Side-chain replacements in a nanobody modelled against a DJ-1/PfpI family protein

The target was a DJ-1/PfpI family protein from Pseudomonadota, or possibly one domain of it.

Target sequence: MKLSDVLADGFDAIFYPGGHGPLWDLAEDADSKSLIETFASSDRLVGAVCHAPAVFRHTEGADGKPLVSGKTVTGFINTEEEGVSLTDVVPFLVEDMLKSNGGDYKKGDDWASFVVTDGKLVTGQNPTSSEDAAKKLLALI

Starting nanobody sequence: QVQLQESGGGLVQAGGSLRLSCAASGSISSIYGVTWYRQAPGKQREWVATMYPPGYVDYASSVEGRFTLSRDNAKNTVYLQMNSLKPEDTAVYYCNLGERYRHYWGQGTQVTVSS

Structure prediction before any mutation:
């Protein structure tokens, strides 16, 4: 299911599955940013795995600071990006972006399932983490 | 020493298909991923597709639905099946195998799609 198929007002949660696409499109998409900020401001669940935490690049919390600032988060780690040979190709590194936005970035071993939760924000490190992240998100509804 | 050999390129008419192969020789015990790139003359290198260690495959939007990346572990070979080819797919295609801190490149194979 594509992100654009999600109706904000009918749902308790939004989940951004992985893939490199968000780095070039959704991270800069004003509709995506607005949707995330709506879910966060209405105390609803937001989940993202792998590269999808790129969608948080420009999102803000109610205080005008980056949404991830001060929150425990994870995403595709720099060593995993290097391991797929895309460090010099992607417009930015997810790990670096989350840190520079003030996130309390956590990571596990390369390719191991690793999911963190901070309130209503659920993030997973890599594709191996996708099922656990989705289950964690659903359990919080 | 790991060596990569791309093959399967050629000249094809628009709407046609090609299957590229990327065969690795030597010992590769800790491959994190397999990535295909392409580069047209005078343009920047463009990411095409990546297979991650668990087997998940990610595609650039320009090729999604038309290209399929697959792997034959017994032959230590990766395939890029390219269907519904367009003139804009014309490029030299490169296979890259990534270890954590090392990368192995092939020489590239030319794909030319005529209108």
């Amino acid at each position: 299911m594509k992100l654009s198929d999600v109706l904000a007002d009918g749902f308790d949660a939004i989940f951004y599955p992985g893939g490199h696409g968000p780095l070039w499109d959704l991270a800069e998409d004003a509709d995506s940013k607005s949707l995330i900020e709506t879910f966060a401001s209405s105390d609803r669940l937001v989940g993202a795995v792998c590269h999808a935490p790129a969608v948080f690049r420009h999102t803000e919390g109610a205080d005008g600071k980056p949404l991830v600032s001060g929150k425990t988060v994870t995403g595709f780690i720099n060593t995993e990006e290097e391991g797929v040979s895309l460090t010099d190709v992607v417009p930015f590194l997810v790990e670096d972006m989350l840190k520079s936005n003030g996130g309390d970035y956590k990571k596990g071993d390369d390719w191991a399932s690793f999911v963190v939760t901070d309130g209503k924000l659920v993030t997973g490190q890599n594709p191996t983490s996708s099922e656990d992240a989705a289950k964690k998100l659903l359990a919080l509804i | 020493q790991v060596q990569l050999q791309e093959s399967g390129g050629g000249l094809v008419q628009a709407g046609g298909s090609l299957r590229l192969s990327c065969a690795a020789s030597g010992s590769i015990s800790s491959i994190y991923g397999v990535t295909w790139y392409r580069q047209a003359p005078g343009k920047q290198r463009e990411w095409v597709a990546t297979m991650y260690p668990p087997g998940y495959v990610d595609y650039a939007s320009s090729v999604e639905g038309r290209f399929t990346l697959s792997r034959d572990n017994a032959k230590n070979t990766v395939y890029l099946q390219m269907n519904s080819l367009k003139p804009e797919d014309t490029a030299v295609y490169y296979c890259n195998l990534g270890e954590r801190y090392r990368h192995y490149w092939g020489q590239g194979t030319q794909v030319t799609v005529s209108s």

The target site combined helical residues, including His20, Trp24, His51, Glu82 to Val84, Pro127 and Thr128, with loop residues such as Phe76, Ser85, Leu86, Asp110 and Trp111. Both chains are numbered sequentially, without an antibody numbering scheme. All structures and binding outcomes here came from computation rather than measurement. Each candidate was made from, and compared with, the best design so far, called the parent sequence. The starting nanobody had no reliably modelled placement on the target.

The first candidate changed His103 to Lys in the binder's CDR3, and predicted binding stayed about level. The lysine formed a salt bridge with target Glu82, hydrogen-bonded to its backbone and lay against Ser85. Despite this complementary charge pair, the replacement was not kept.

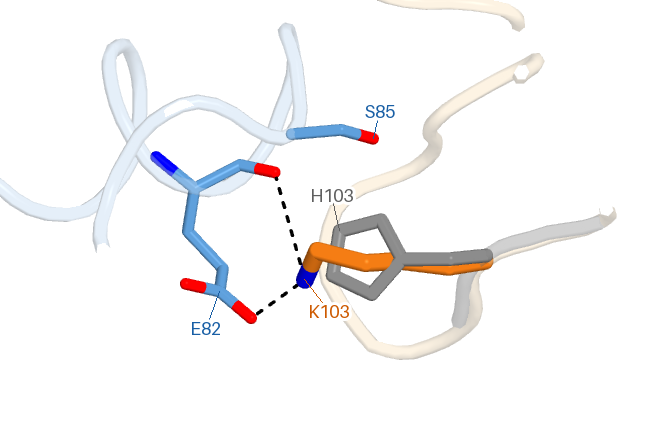
His103 to Lys beside Glu82 and Ser85, with the old side chain gray, the new one orange and target residues blue. Here and below, any dashes link polar atoms that lie close in one sampled model; a bond that most other predictions lack is treated as absent in the text.

Replacing Pro53 with Lys and Asp58 with Gly, both in CDR2, gave a predicted loss. Both changes would loosen the backbone, but neither parent nor candidate docked convincingly, so no contact explained the result.

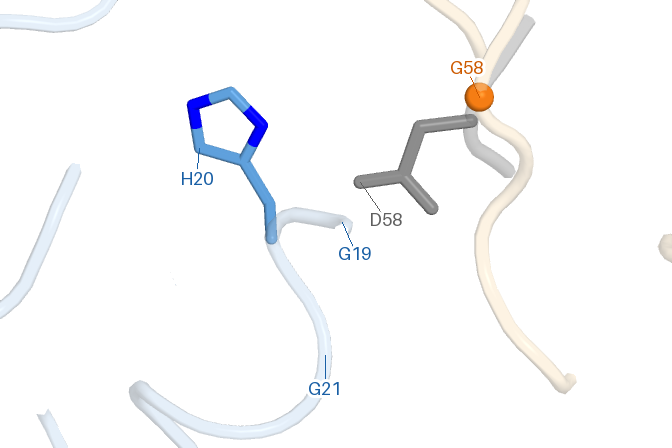
Asp58 to Gly near target Gly19, His20 and Gly21.

Asp58 to Val with His103 to Gln made a poorer predicted binder. The pair removed a negative charge and an imidazole ring, though the placement remained too uncertain to say which mattered.

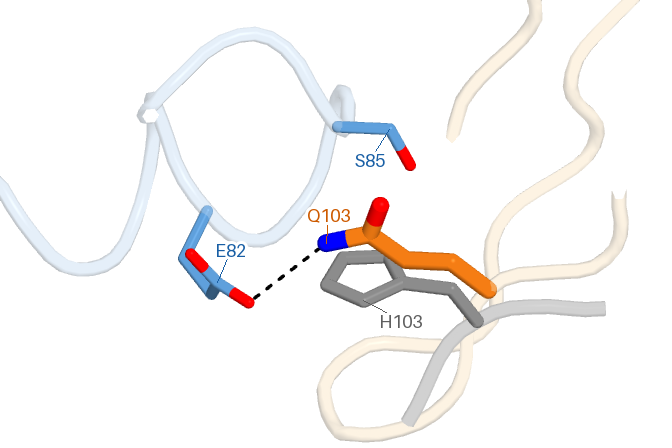
His103 to Gln near target Glu82 and Ser85.

Gly33 to Ile in CDR1, combined with Pro53 to Arg, was computed to be unfavorable. Both added bulk, but again there was no dependable complex to interpret.

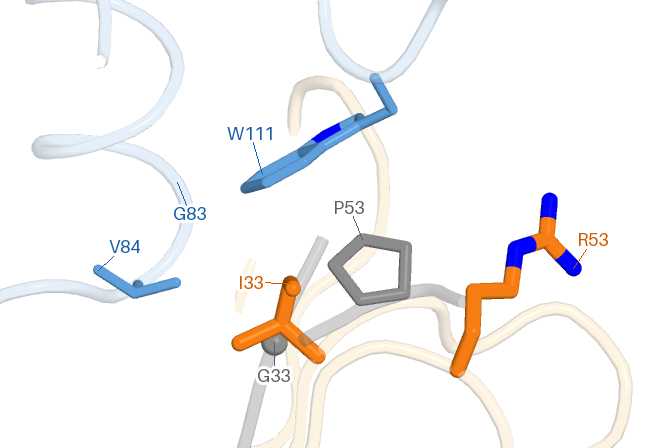
Gly33 to Ile and Pro53 to Arg near target Gly83, Val84 and Trp111.

With Glu99 to Ser and Arg102 to Glu in CDR3, the modelled interaction got stronger. A defined complex emerged, in which Ser99 grazed target Glu82 and Gly83 while Glu102 made no lasting contact. Removing an acid near Glu82 may have relieved repulsion, although the two replacements were never separated. This candidate became the parent sequence.

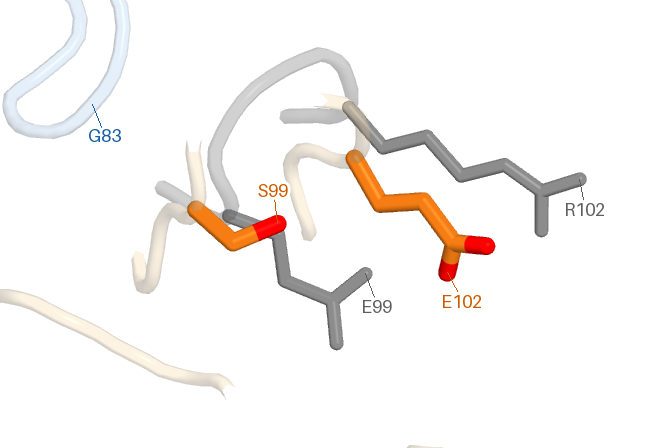
Glu99 to Ser and Arg102 to Glu, with target Gly83.

Pro54 to Gly in CDR2, together with His103 to Gln, brought a predicted loss. Pro54 had only brushed target Thr128, whereas His103 had hydrogen-bonded to Glu82 and Ser85 and rested against both and Gly83. The candidate had no reliable placement, perhaps because glutamine fitted this polar patch less well or because glycine loosened CDR2.

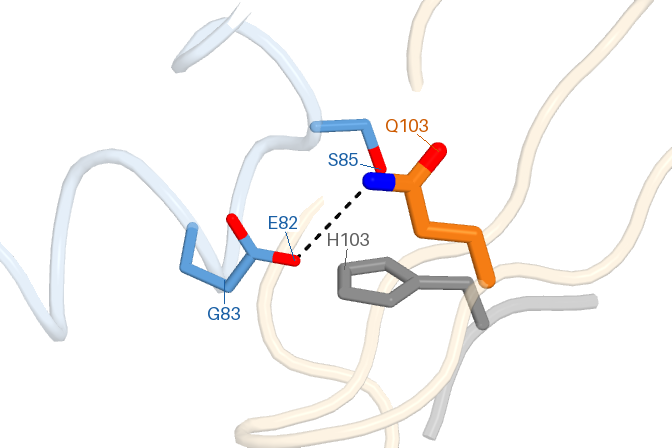
His103 to Gln beside target Glu82, Gly83 and Ser85.

Tyr32 to Arg in CDR1 and Thr50 to Ile in CDR2 left predicted binding essentially unchanged. Isoleucine extended the threonine's contact with target Val84 to His20 and Leu86, but arginine gave up the tyrosine's packing on Trp111. Elsewhere, binder Tyr56 reached Thr128, while Tyr37 left Val89 and Asp58 lost contacts with Gly19 and His20. Gains and losses may have cancelled, and the parent was retained.

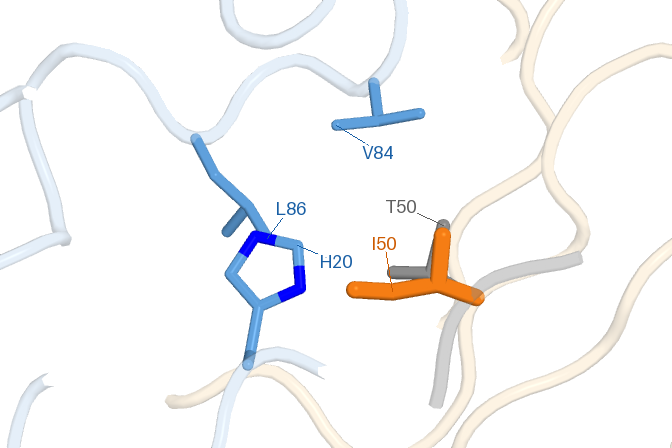
Thr50 to Ile among target His20, Val84 and Leu86.

Thr35 to Leu in CDR1 with Thr50 to Pro produced a predicted gain. Leu35 traded a hydrogen bond to the backbone of target Val84 for packing on Ser85 and Leu86, and Pro50 touched Leu86 as well as Val84. Binder Trp105 also met Ser85, while Tyr37 lost its contacts with Ser85, Leu86 and Val89. Nonpolar side chains plausibly suited the exposed valine and leucine better than threonines did. Both replacements entered the parent sequence.

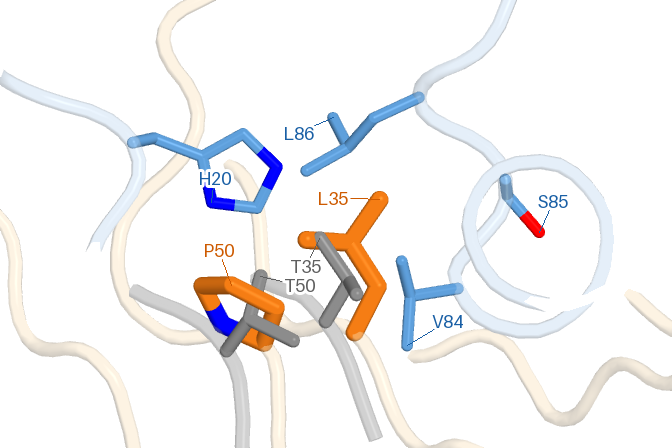
Thr35 to Leu and Thr50 to Pro with target His20, Val84, Ser85 and Leu86.

Changing Ser99 to Pro made the modelled interaction much weaker. The serine's light contact with target Glu82 and Gly83 disappeared, and the binder shifted. Its Tyr32 gained contacts with Gly83, Val84 and Trp111, but Pro50 left Val84 and Leu86, and Tyr52 left Phe76. Proline's restricted backbone may have reshaped CDR3, with effects well beyond its own position.

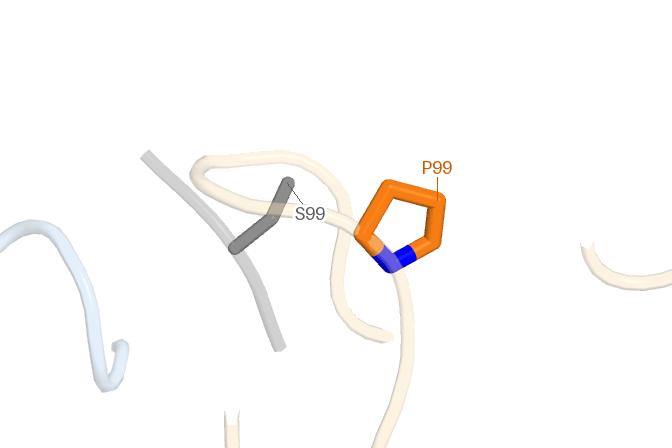
Ser99 to Pro, with the old binder laid onto the new pose.

Tyr52 to Ser and Tyr59 to Met, both in CDR2, caused a large predicted loss. Tyr52 had hydrogen-bonded to target His20 and packed among His20, Phe76, Val84, Trp111 and Pro127, whereas Tyr59 had no persistent contact. The candidate no longer docked reliably, most plausibly because serine could not fill that largely aromatic pocket.

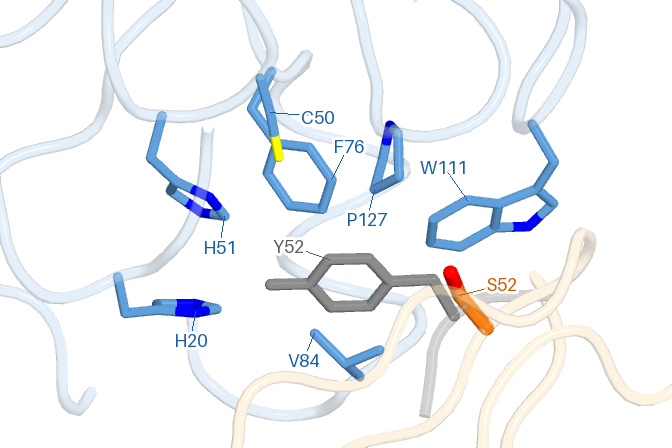
Tyr52 to Ser, laid onto the parent's pose, among target residues including His20, Phe76, Val84, Trp111 and Pro127.

Replacing both Tyr52 and Tyr59 with Asp gave a far poorer predicted binder, again without a credible complex. A short, charged side chain at 52 would be costly to bury and could not reproduce the ring's packing. Because Tyr59 changed in both candidates, a supporting role for it could not be excluded.

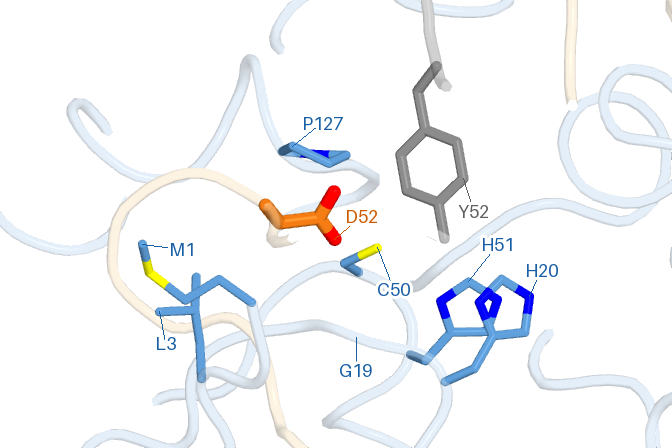
Tyr52 to Asp, laid onto the parent's pose, near target residues including His20, His51 and Pro127.

Gly33 to Arg with Tyr59 to Ser was computed to be strongly unfavorable. Gly33 had just touched target Gly83 and Val84, probably leaving little room for arginine, and the placement became uncertain. The loss of Tyr59 may also have contributed.

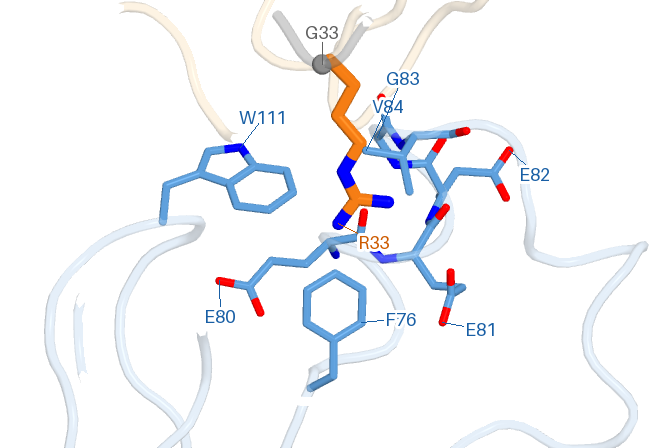
Gly33 to Arg, laid onto the parent's pose, near target residues including Phe76, Gly83, Val84 and Trp111.

Predicted binding fell sharply with Asp58 to Leu and, in CDR3, Gly98 to Arg. Asp58 had lain against target Gly19 and hydrogen-bonded to the side chain and backbone of His20, bonds that a leucine side chain cannot make. Gly98 had skimmed Gly83, where arginine might be crowded. Either change could explain why no dependable complex remained.

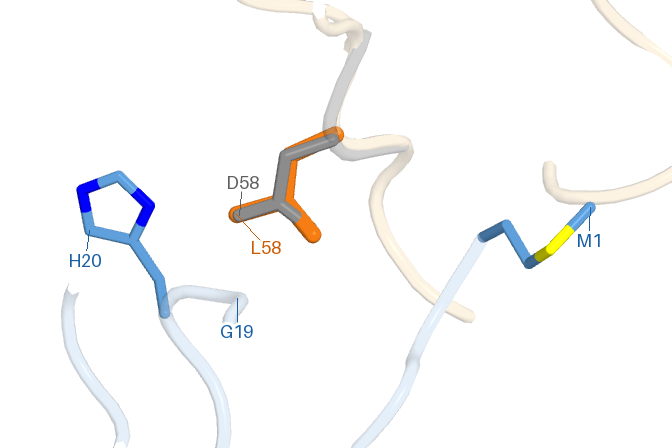
Asp58 to Leu, laid onto the parent's pose, near target Met1, Gly19 and His20.

Returning Pro50 to Thr weakened the modelled interaction. Threonine kept the contact with target Val84 but lost Leu86. This single replacement showed that proline contributed in its own right when Leu35 was present, probably through nonpolar packing.

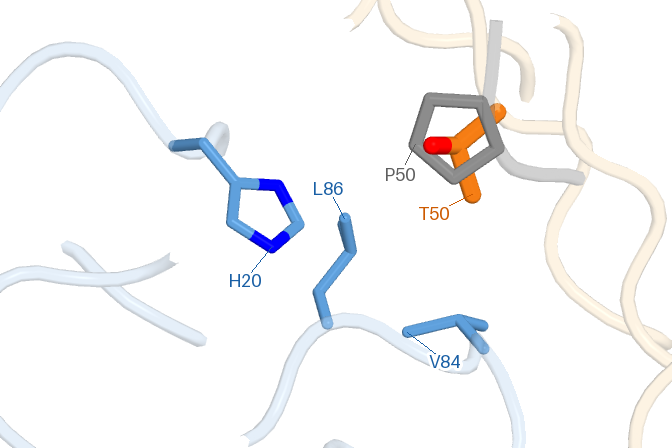
Pro50 to Thr beside target His20, Val84 and Leu86.

Pro53 to Ile with Asn96 to Met in CDR3 led to a large predicted loss. Pro53 had rested on target Trp111, and Asn96 had hydrogen-bonded to Ser85. The candidate lacked a reliable placement. Proline rings stack well on tryptophan and methionine is a poor hydrogen-bond partner, so either replacement could have been responsible.

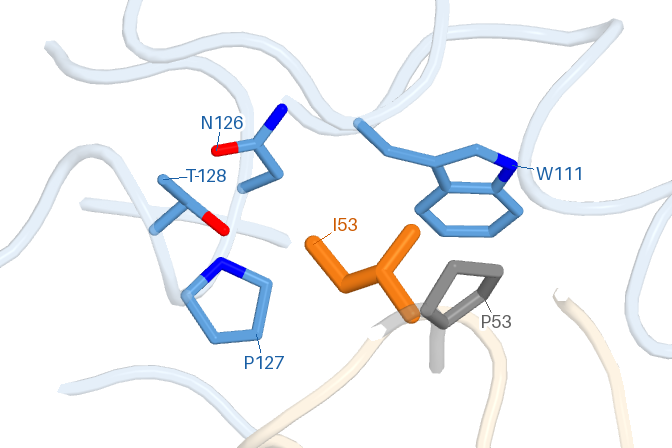
Pro53 to Ile, laid onto the parent's pose, near target Trp111, Asn126, Pro127 and Thr128.

Val57 to Pro in CDR2 made the modelled interaction much stronger, although neither residue held a contact with the target. Binder Tyr52 gained packing on target His51, and Tyr56 on Thr128. Meanwhile Pro50 left Val84, Trp105 left Ser85, and Asp58 lost its bond to the His20 side chain. These exchanges did not clearly account for so large a gain; proline may have steadied CDR2 in a shape that presented its tyrosines better. The replacement was kept.

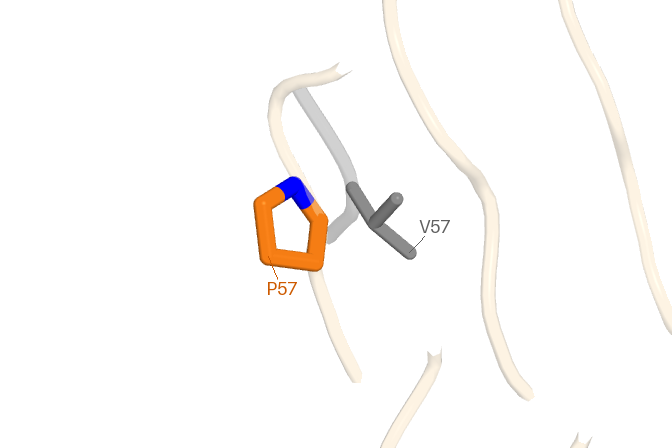
Val57 to Pro, with no target residue close enough to be drawn.

That candidate was the best overall, carrying Thr35 to Leu, Thr50 to Pro, Val57 to Pro, Glu99 to Ser and Arg102 to Glu. It was a far better predicted binder than the starting nanobody, though confidence in its interface was only moderate.

Final nanobody sequence: QVQLQESGGGLVQAGGSLRLSCAASGSISSIYGVLWYRQAPGKQREWVAPMYPPGYPDYASSVEGRFTLSRDNAKNTVYLQMNSLKPEDTAVYYCNLGSRYEHYWGQGTQVTVSS

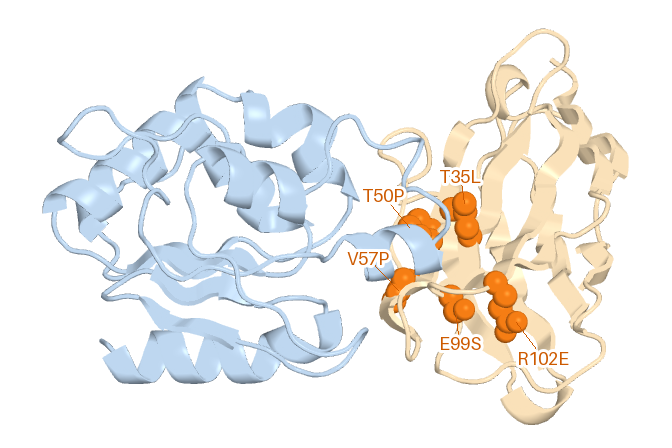
The whole final complex, with the target pale blue, the binder pale orange and side chains that differ from the start as orange spheres.

The predictions favored an interface centered on CDR2, with binder Tyr52 filling the pocket of target His20, His51, Phe76, Val84, Trp111 and Pro127. Around it, Pro53 rested on Trp111, Tyr56 covered Pro127 and Thr128, and Pro57 appeared to help indirectly. Target Leu86 suited nonpolar partners, namely Leu35, Pro50 and framework Trp47, which also packed on His20 and Trp24. Polar binder residues completed the site: Asp58 bonded to the His20 backbone, Asn96 to Ser85, and His103 to Glu82 and Ser85, while Arg100 bonded to Thr79 and formed a salt bridge with Asp110.

The predictions disfavored proline at binder position 99 and threonine at 50. Less certainly, since the evidence came from paired replacements, they argued against small polar residues at 52, bulk at Gly33 or Gly98, and the loss of Pro53, Tyr59 or the hydrogen-bonding side chains at 58 and 96.